Client: The target is bacterial dihydrofolate reductase: MNLIVCVSRNWGIGKNNELLFHIPDDLKQFKALTTGKVVVMGHNTLKSLPGGKPLPNRTNIVLSRNPNLKIEGATVCNSVQDVLIEVSDRLQSDVFIIGGEAIYKMFLPYCRRALITRVDAAPEADVFFPDLLEQPQWKIRQESNFMECEGLSYQYVEYVNES

The starting binder is: NDEELENRREARRALDILDLYVPPDGDVELMRELAKYYRRKMSKRAYKKFAEMFKKHFSGQFSEEEFEEIFQ

Predicted starting complex, target first:
């Protein structure tokens, strides 16, 4: 399984249920990586999408502790283990964890790659991605050149879990 | 002016996000629901700009009749 995330310099991912950054080329890359594949998210992440609508052309899995939750266009799972069973017949490289903070933390032990957009800015954040520098099994495999979007410098970084 | 620039930026951000939702065949019903969502979120001026930019950006993916249905 893969983690995919856009982070600030200090691993921030959001503030007040909003993303910290708007980078059009990062949105295009996210679409290209996930189209035709599986995305796993928390209910709060789904609600932050326009109109609370699941992403089309992808298998949407929503993790929620509410056993009565039903979402048109998504599969609702009630535990990490339910998600692992649900995706057990899929290529694990086709499964993407897309947030939020609690979901990234829950699935970190099960993921082999982290596809990170690292932005060289540190706006205020209230939710964070786990600091992979504190995770000795996670190693940088590849880094892109730096790019610029409206005065923001950013790069793509691939981490691999060598555990 | 500053308001016009901000309305255009807001419309652009919405279009960038909507591109995640446009399948190859286009889903007119889904686009109508998302247009209604943005109508509630935006000022009337920003929404007008958004609708204009939407039609230009997705011109190869929806017919004129479909654009009219989306923005009813």

Consultant: All structures and binding effects here are computed rather than measured, and may be mistaken.

Client: Might the binder's p.Pro24Leu variant be expected to bind the target more poorly?

Consultant: Yes, poorer binding is expected. In a binder loop, Pro24 only grazes target Asn57, while leucine reaches target Pro56. Losing proline's rigidity may cost more than that contact offers. The starting design stays the baseline for comparison.

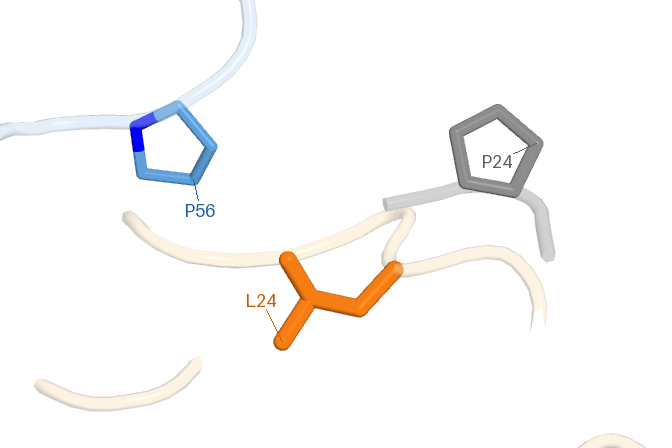
p.Pro24Leu near target Pro56, with the old side chain gray, the new one orange and target residues blue. Here and below, any dashes link polar atoms that lie close in one sampled model; only those that persist from model to model count as bonds in the text.

Client: What happens to affinity when p.Tyr21Trp+p.Tyr38Arg is introduced?

Consultant: Predicted affinity falls sharply, and no reliable binding pose emerges. Tyr21, in the binder's first helix, lies against target Pro50, Lys53, Leu55 and Pro56 and hydrogen-bonds to the Lys53 backbone. Tyr38, in its second helix, also meets Pro50. Tryptophan's bulk or arginine's charge could disturb this largely nonpolar patch.

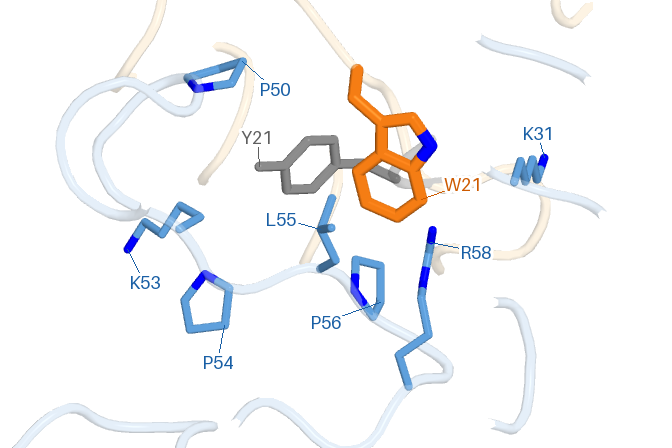
p.Tyr21Trp overlaid on the earlier pose, near target Pro50, Lys53, Leu55 and Pro56.

Client: Does p.Tyr21Leu+p.Tyr37Phe lose or gain affinity relative to the baseline?

Consultant: It is predicted to lose a great deal, with no dependable pose. Leucine lacks the ring and hydroxyl of binder Tyr21. Binder Tyr37, in the second helix, covers target Pro50 and Gly51, and phenylalanine keeps its ring. I suspect position 21 more, though neither replacement is isolated.

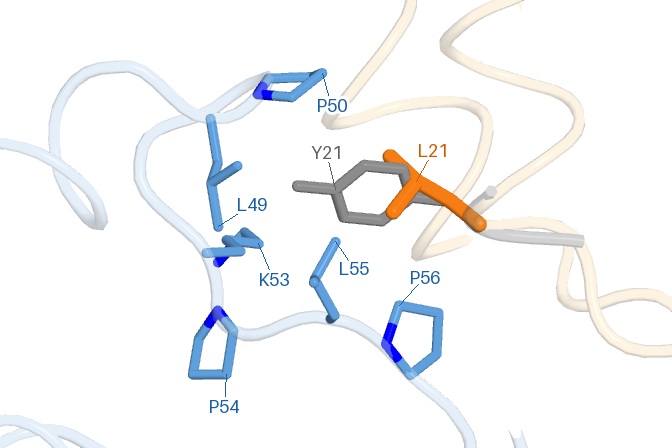
p.Tyr21Leu beside the target stretch from Leu49 to Pro56.

Client: Would p.Leu34Thr be expected to raise or lower binding?

Consultant: Lower it, most likely by a lot. From the binder's second helix, Leu34 touches target Pro50 and Lys53, but the shorter, more polar threonine reaches only Pro50. Binder Leu18 picks up Pro50, while binder Asp19 loses its salt bridge to target Lys31. Nonpolar reach seems useful here.

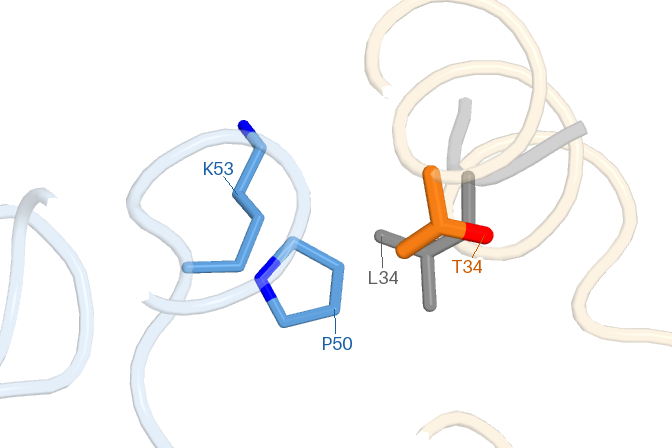
p.Leu34Thr with target Pro50 and Lys53.

Client: Say what p.Arg13Lys+p.Tyr21Trp+p.Tyr37Phe+p.Tyr38Lys does to the interaction.

Consultant: It loosens the modelled interaction greatly, leaving the pose uncertain. Binder Arg13, in the first helix, normally rests against target His22, and all three tyrosines meet target Pro50. Altering that whole aromatic cluster may be too much, but I cannot apportion the blame.

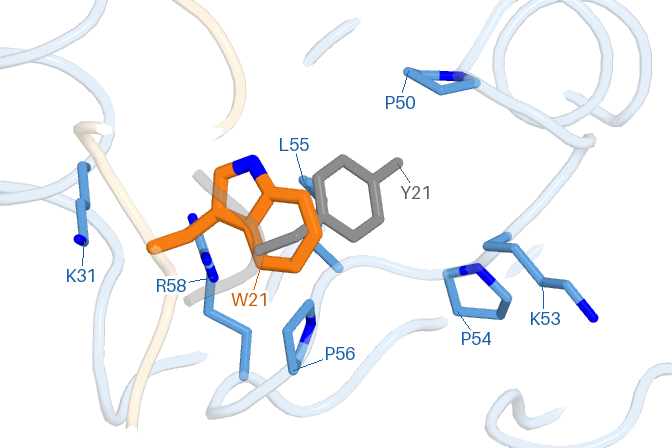
p.Tyr21Trp overlaid on the earlier pose, near target Pro50, Lys53, Leu55 and Pro56.

Client: Can p.Leu5Ala out-bind the baseline?

Consultant: Yes, by prediction it can, and it becomes the baseline. Neither residue, early in the binder's first helix, makes lasting contact with the target, so contacts do not explain the gain. Alanine suits helices and might help the fold.

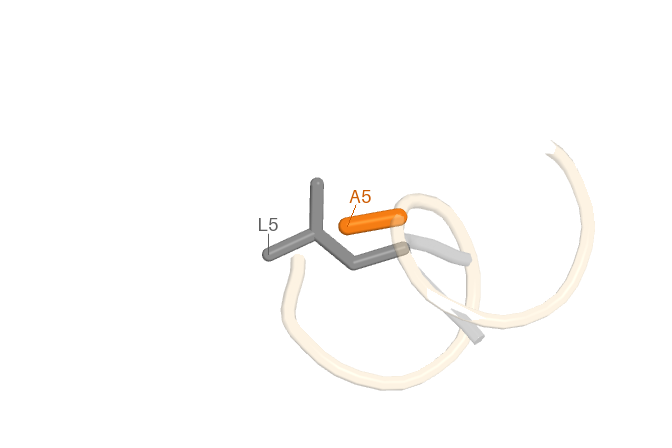
p.Leu5Ala, with no target residue close enough to draw.

Client: Might p.Leu34Val be expected to bind more poorly?

Consultant: Yes, poorer binding is expected. Like threonine, valine keeps target Pro50 but falls short of Lys53, and binder Leu20 also lets go of target Leu27. Valine is nonpolar, so the setback suggests that length or shape matters too.

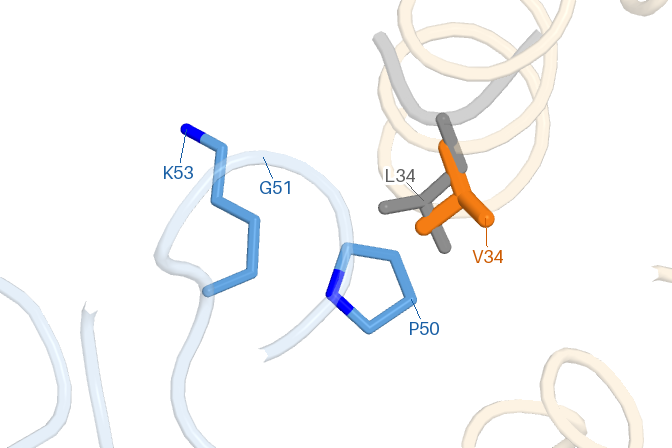
p.Leu34Val with target Pro50, Gly51 and Lys53.

Client: What happens to affinity with p.Pro24Asp?

Consultant: Computed affinity holds about steady, and the baseline stands. The faint touch on target Asn57 disappears, and aspartate finds no stable partner. Proline is evidently dispensable in this binder loop, so lost rigidity alone cannot explain the leucine result.

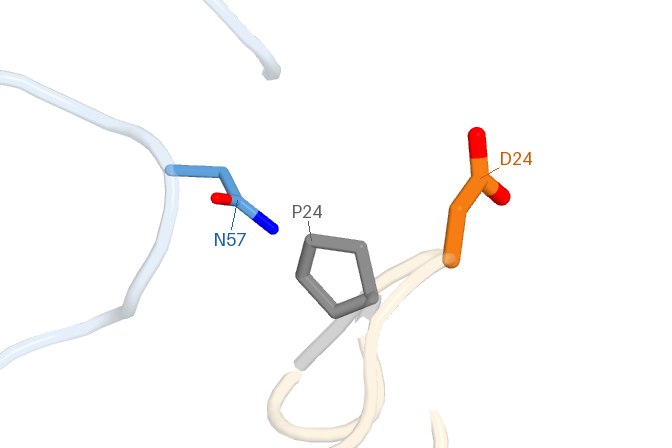
p.Pro24Asp near target Asn57.

Client: Does p.Arg13Ile+p.Ile17Arg+p.Tyr47Phe+p.Phe54Tyr lose or gain affinity?

Consultant: It loses heavily in the predictions, and no convincing pose remains. Binder Arg13 meets target His22, and Ile17, a turn along the helix, meets target Pro50. The other two sit in the third helix, without steady target contact. A long, charged arginine at the nonpolar Ile17 site is a plausible but unproven cause.

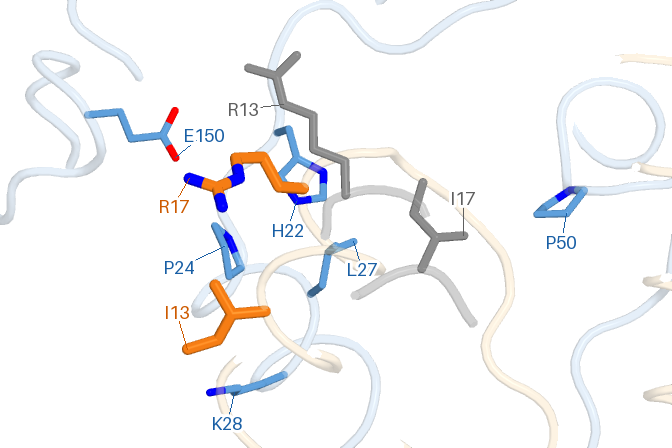
p.Ile17Arg and p.Arg13Ile overlaid on the earlier pose, near target His22, Leu27 and Pro50.

Client: Would p.Asp19Asn+p.Pro23Leu+p.Leu30Lys+p.Leu34Phe be expected to raise or lower binding?

Consultant: Most likely lower it substantially. Binder Asn19 keeps the backbone hydrogen bond to target Lys31 but, being neutral, forfeits the salt bridge. Binder Lys30 loses leucine's contact with target Lys53, perhaps through charge repulsion. Those losses may outweigh binder Leu23 reaching target Pro56, and binder Phe34 retaining target Pro50 and Lys53.

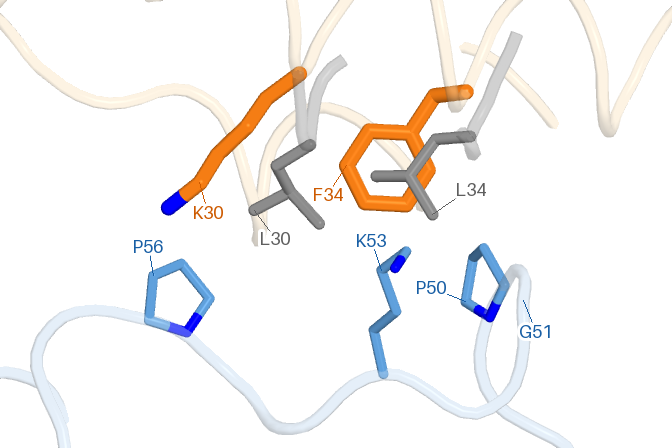
p.Leu34Phe and p.Leu30Lys with target Pro50, Gly51, Lys53 and Pro56.

Client: Say what p.Pro23Thr+p.Leu34Val does to the interaction.

Consultant: It tightens the predicted interaction, and both replacements enter the baseline. In the binder loop, Pro23 merely brushes target Asn57, whereas threonine settles against both Pro56 and Asn57. Binder Val34 again misses target Lys53, and contact with target Leu27 passes from binder Leu20 to Ile17. Since valine alone fares worse on the same background, the gain appears to depend on threonine, whose methyl and hydroxyl groups may suit this partly polar spot.

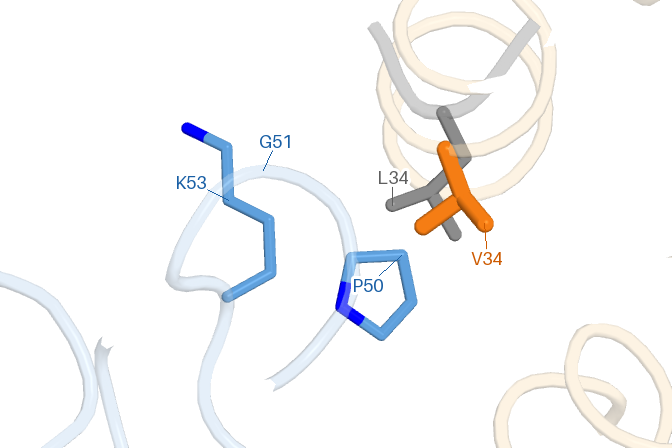
p.Leu34Val with target Pro50, Gly51 and Lys53.

Client: Can p.Arg13Ile+p.Lys48Glu out-bind the baseline?

Consultant: No, the prediction is roughly a tie, so neither is kept. Binder Ile13 touches target His22 as arginine does, and the charge reversal in the third helix involves no steady target contact. Binder Ile17 loses target Leu27 at little apparent cost.

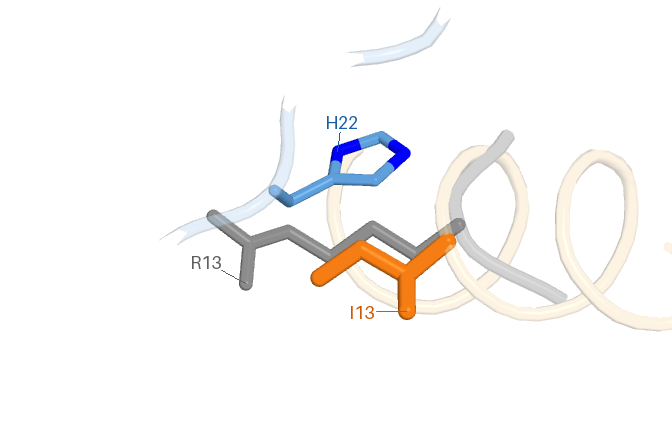
p.Arg13Ile beside target His22, in the variant with p.Lys48Glu.

Client: Might p.Arg13Ile alone be expected to bind more poorly?

Consultant: No; binding should be similar, and the baseline is unchanged. Isoleucine still meets target His22, although binder Asp16 packs less against that histidine and binder Ile17 leaves target Leu27. Position 13 apparently needs no positive charge.

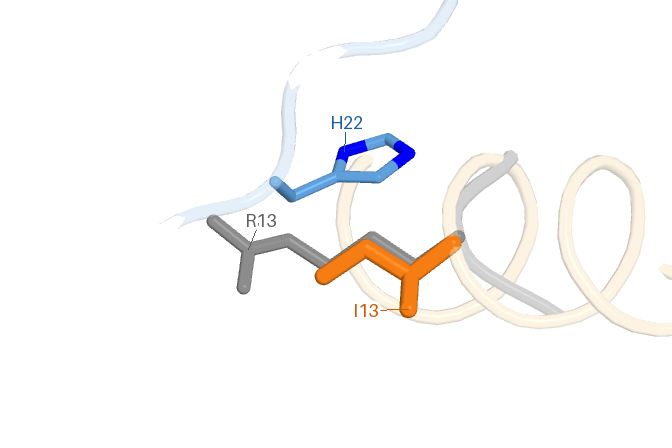
p.Arg13Ile alone, beside target His22.

Client: What happens to affinity with p.Arg13Lys+p.Asp19Glu+p.Val22Phe+p.Glu33His?

Consultant: Predicted affinity falls. Binder Lys13 keeps target His22, while binder Glu19 and the loop residue Phe22 preserve the bonds to target Lys31. Target Leu27 switches from binder Ile17 back to Leu20. In the binder's second helix, His33 still touches target Lys53 but lacks glutamate's salt bridge. That is the clearest loss, though it is not isolated.

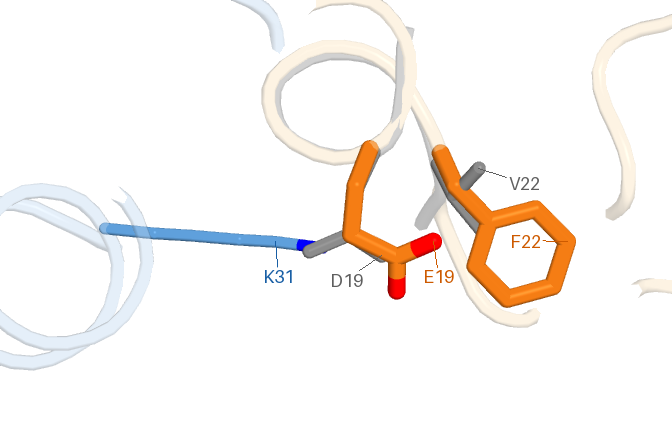
p.Asp19Glu and p.Val22Phe near target Lys31.

Client: Does p.Ile17Asn+p.Leu20Val lose or gain affinity?

Consultant: A large loss is predicted, with no trustworthy pose. Binder Ile17 touches target Leu27 and Pro50. Binder Leu20 lies against target Lys31 and Leu55, with a backbone hydrogen bond to Arg58. Making one polar and the other shorter probably erodes the first helix's hydrophobic face.

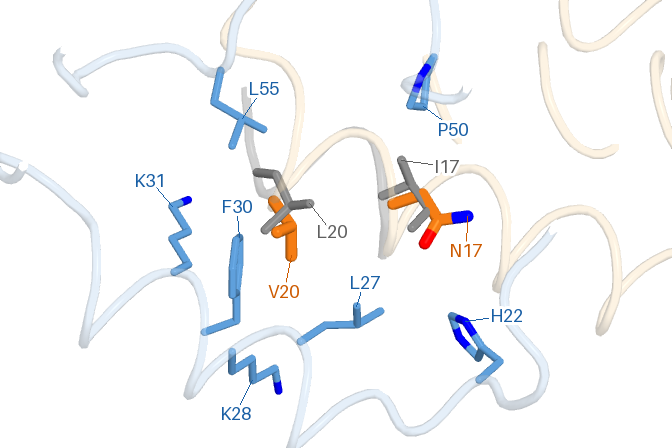
p.Leu20Val and p.Ile17Asn near target Leu27, Lys31, Pro50 and Leu55.

Client: Would p.Arg13Gln+p.Leu20Tyr be expected to raise or lower binding?

Consultant: Lower it markedly, most likely. Binder Gln13 keeps target His22, but Tyr20 trades leucine's partners for target Leu27 and Lys28, and the binder shifts. Binder Tyr21 gains target Phe30, Leu49 and a backbone hydrogen bond to Arg58. However, binder Asp16 loses target Pro24, binder Ile17 loses target Leu27, and binder Asp19 loses its salt bridge. Tyrosine may be too large for leucine's niche.

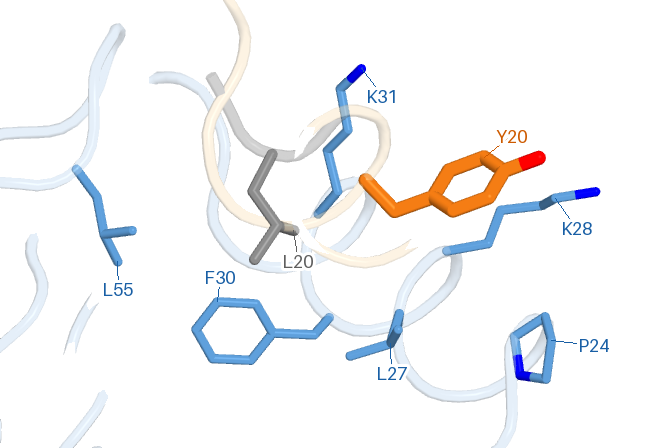
p.Leu20Tyr near target Leu27, Lys28, Lys31 and Leu55.

Client: Say what p.Glu6Ile+p.Arg13Ile+p.Gly26Pro+p.Phe67Leu does to the interaction.

Consultant: It tightens the modelled interaction, and all four are kept. Binder Ile13 retains target His22, and binder Ile17 again loses target Leu27. Positions 6 in the first helix, 26 in a loop and 67 in the fourth helix have no steady target contact before or after. Ile13 alone is neutral, so the others may help through the fold, but contacts do not explain the gain.

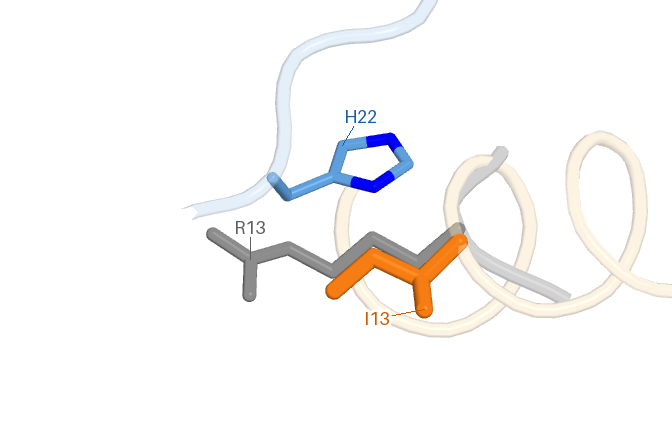
p.Arg13Ile beside target His22.

Client: Which design is best overall?

Consultant: This last one, predicted to bind far better than the start. It carries p.Leu5Ala+p.Glu6Ile+p.Arg13Ile+p.Pro23Thr+p.Gly26Pro+p.Leu34Val+p.Phe67Leu.

Its sequence is: NDEEAINRREARIALDILDLYVTPDPDVELMREVAKYYRRKMSKRAYKKFAEMFKKHFSGQFSEEELEEIFQ

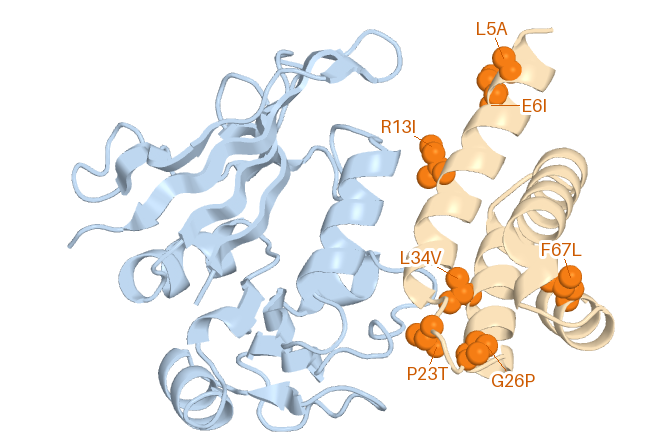
The final complex, with the target pale blue, the binder pale orange and changed side chains as orange spheres.

Client: What does this target want from a binder?

Consultant: The predictions favor nonpolar and aromatic cover for the target loop from Pro50 to Pro56. Binder Ile17, Leu20 and Tyr21 supply it from one helix, and Leu30, position 34, Tyr37 and Tyr38 from the next. At 34, leucine does better than valine or threonine as a lone choice, although the best design carries valine.

Around that patch, they favor binder Thr23 against target Pro56 and Asn57, acidic binder residues at 19 and 33 facing target Lys31 and Lys53, and binder Asp16 hydrogen-bonding to target His22. Binder position 13 accepts arginine or isoleucine.

They disfavor leucine at binder position 24. Variants that replace Tyr21, resize Leu20, make Ile17 polar or put positive charge at 30 or 38 also fare badly, though that evidence comes only from combined replacements.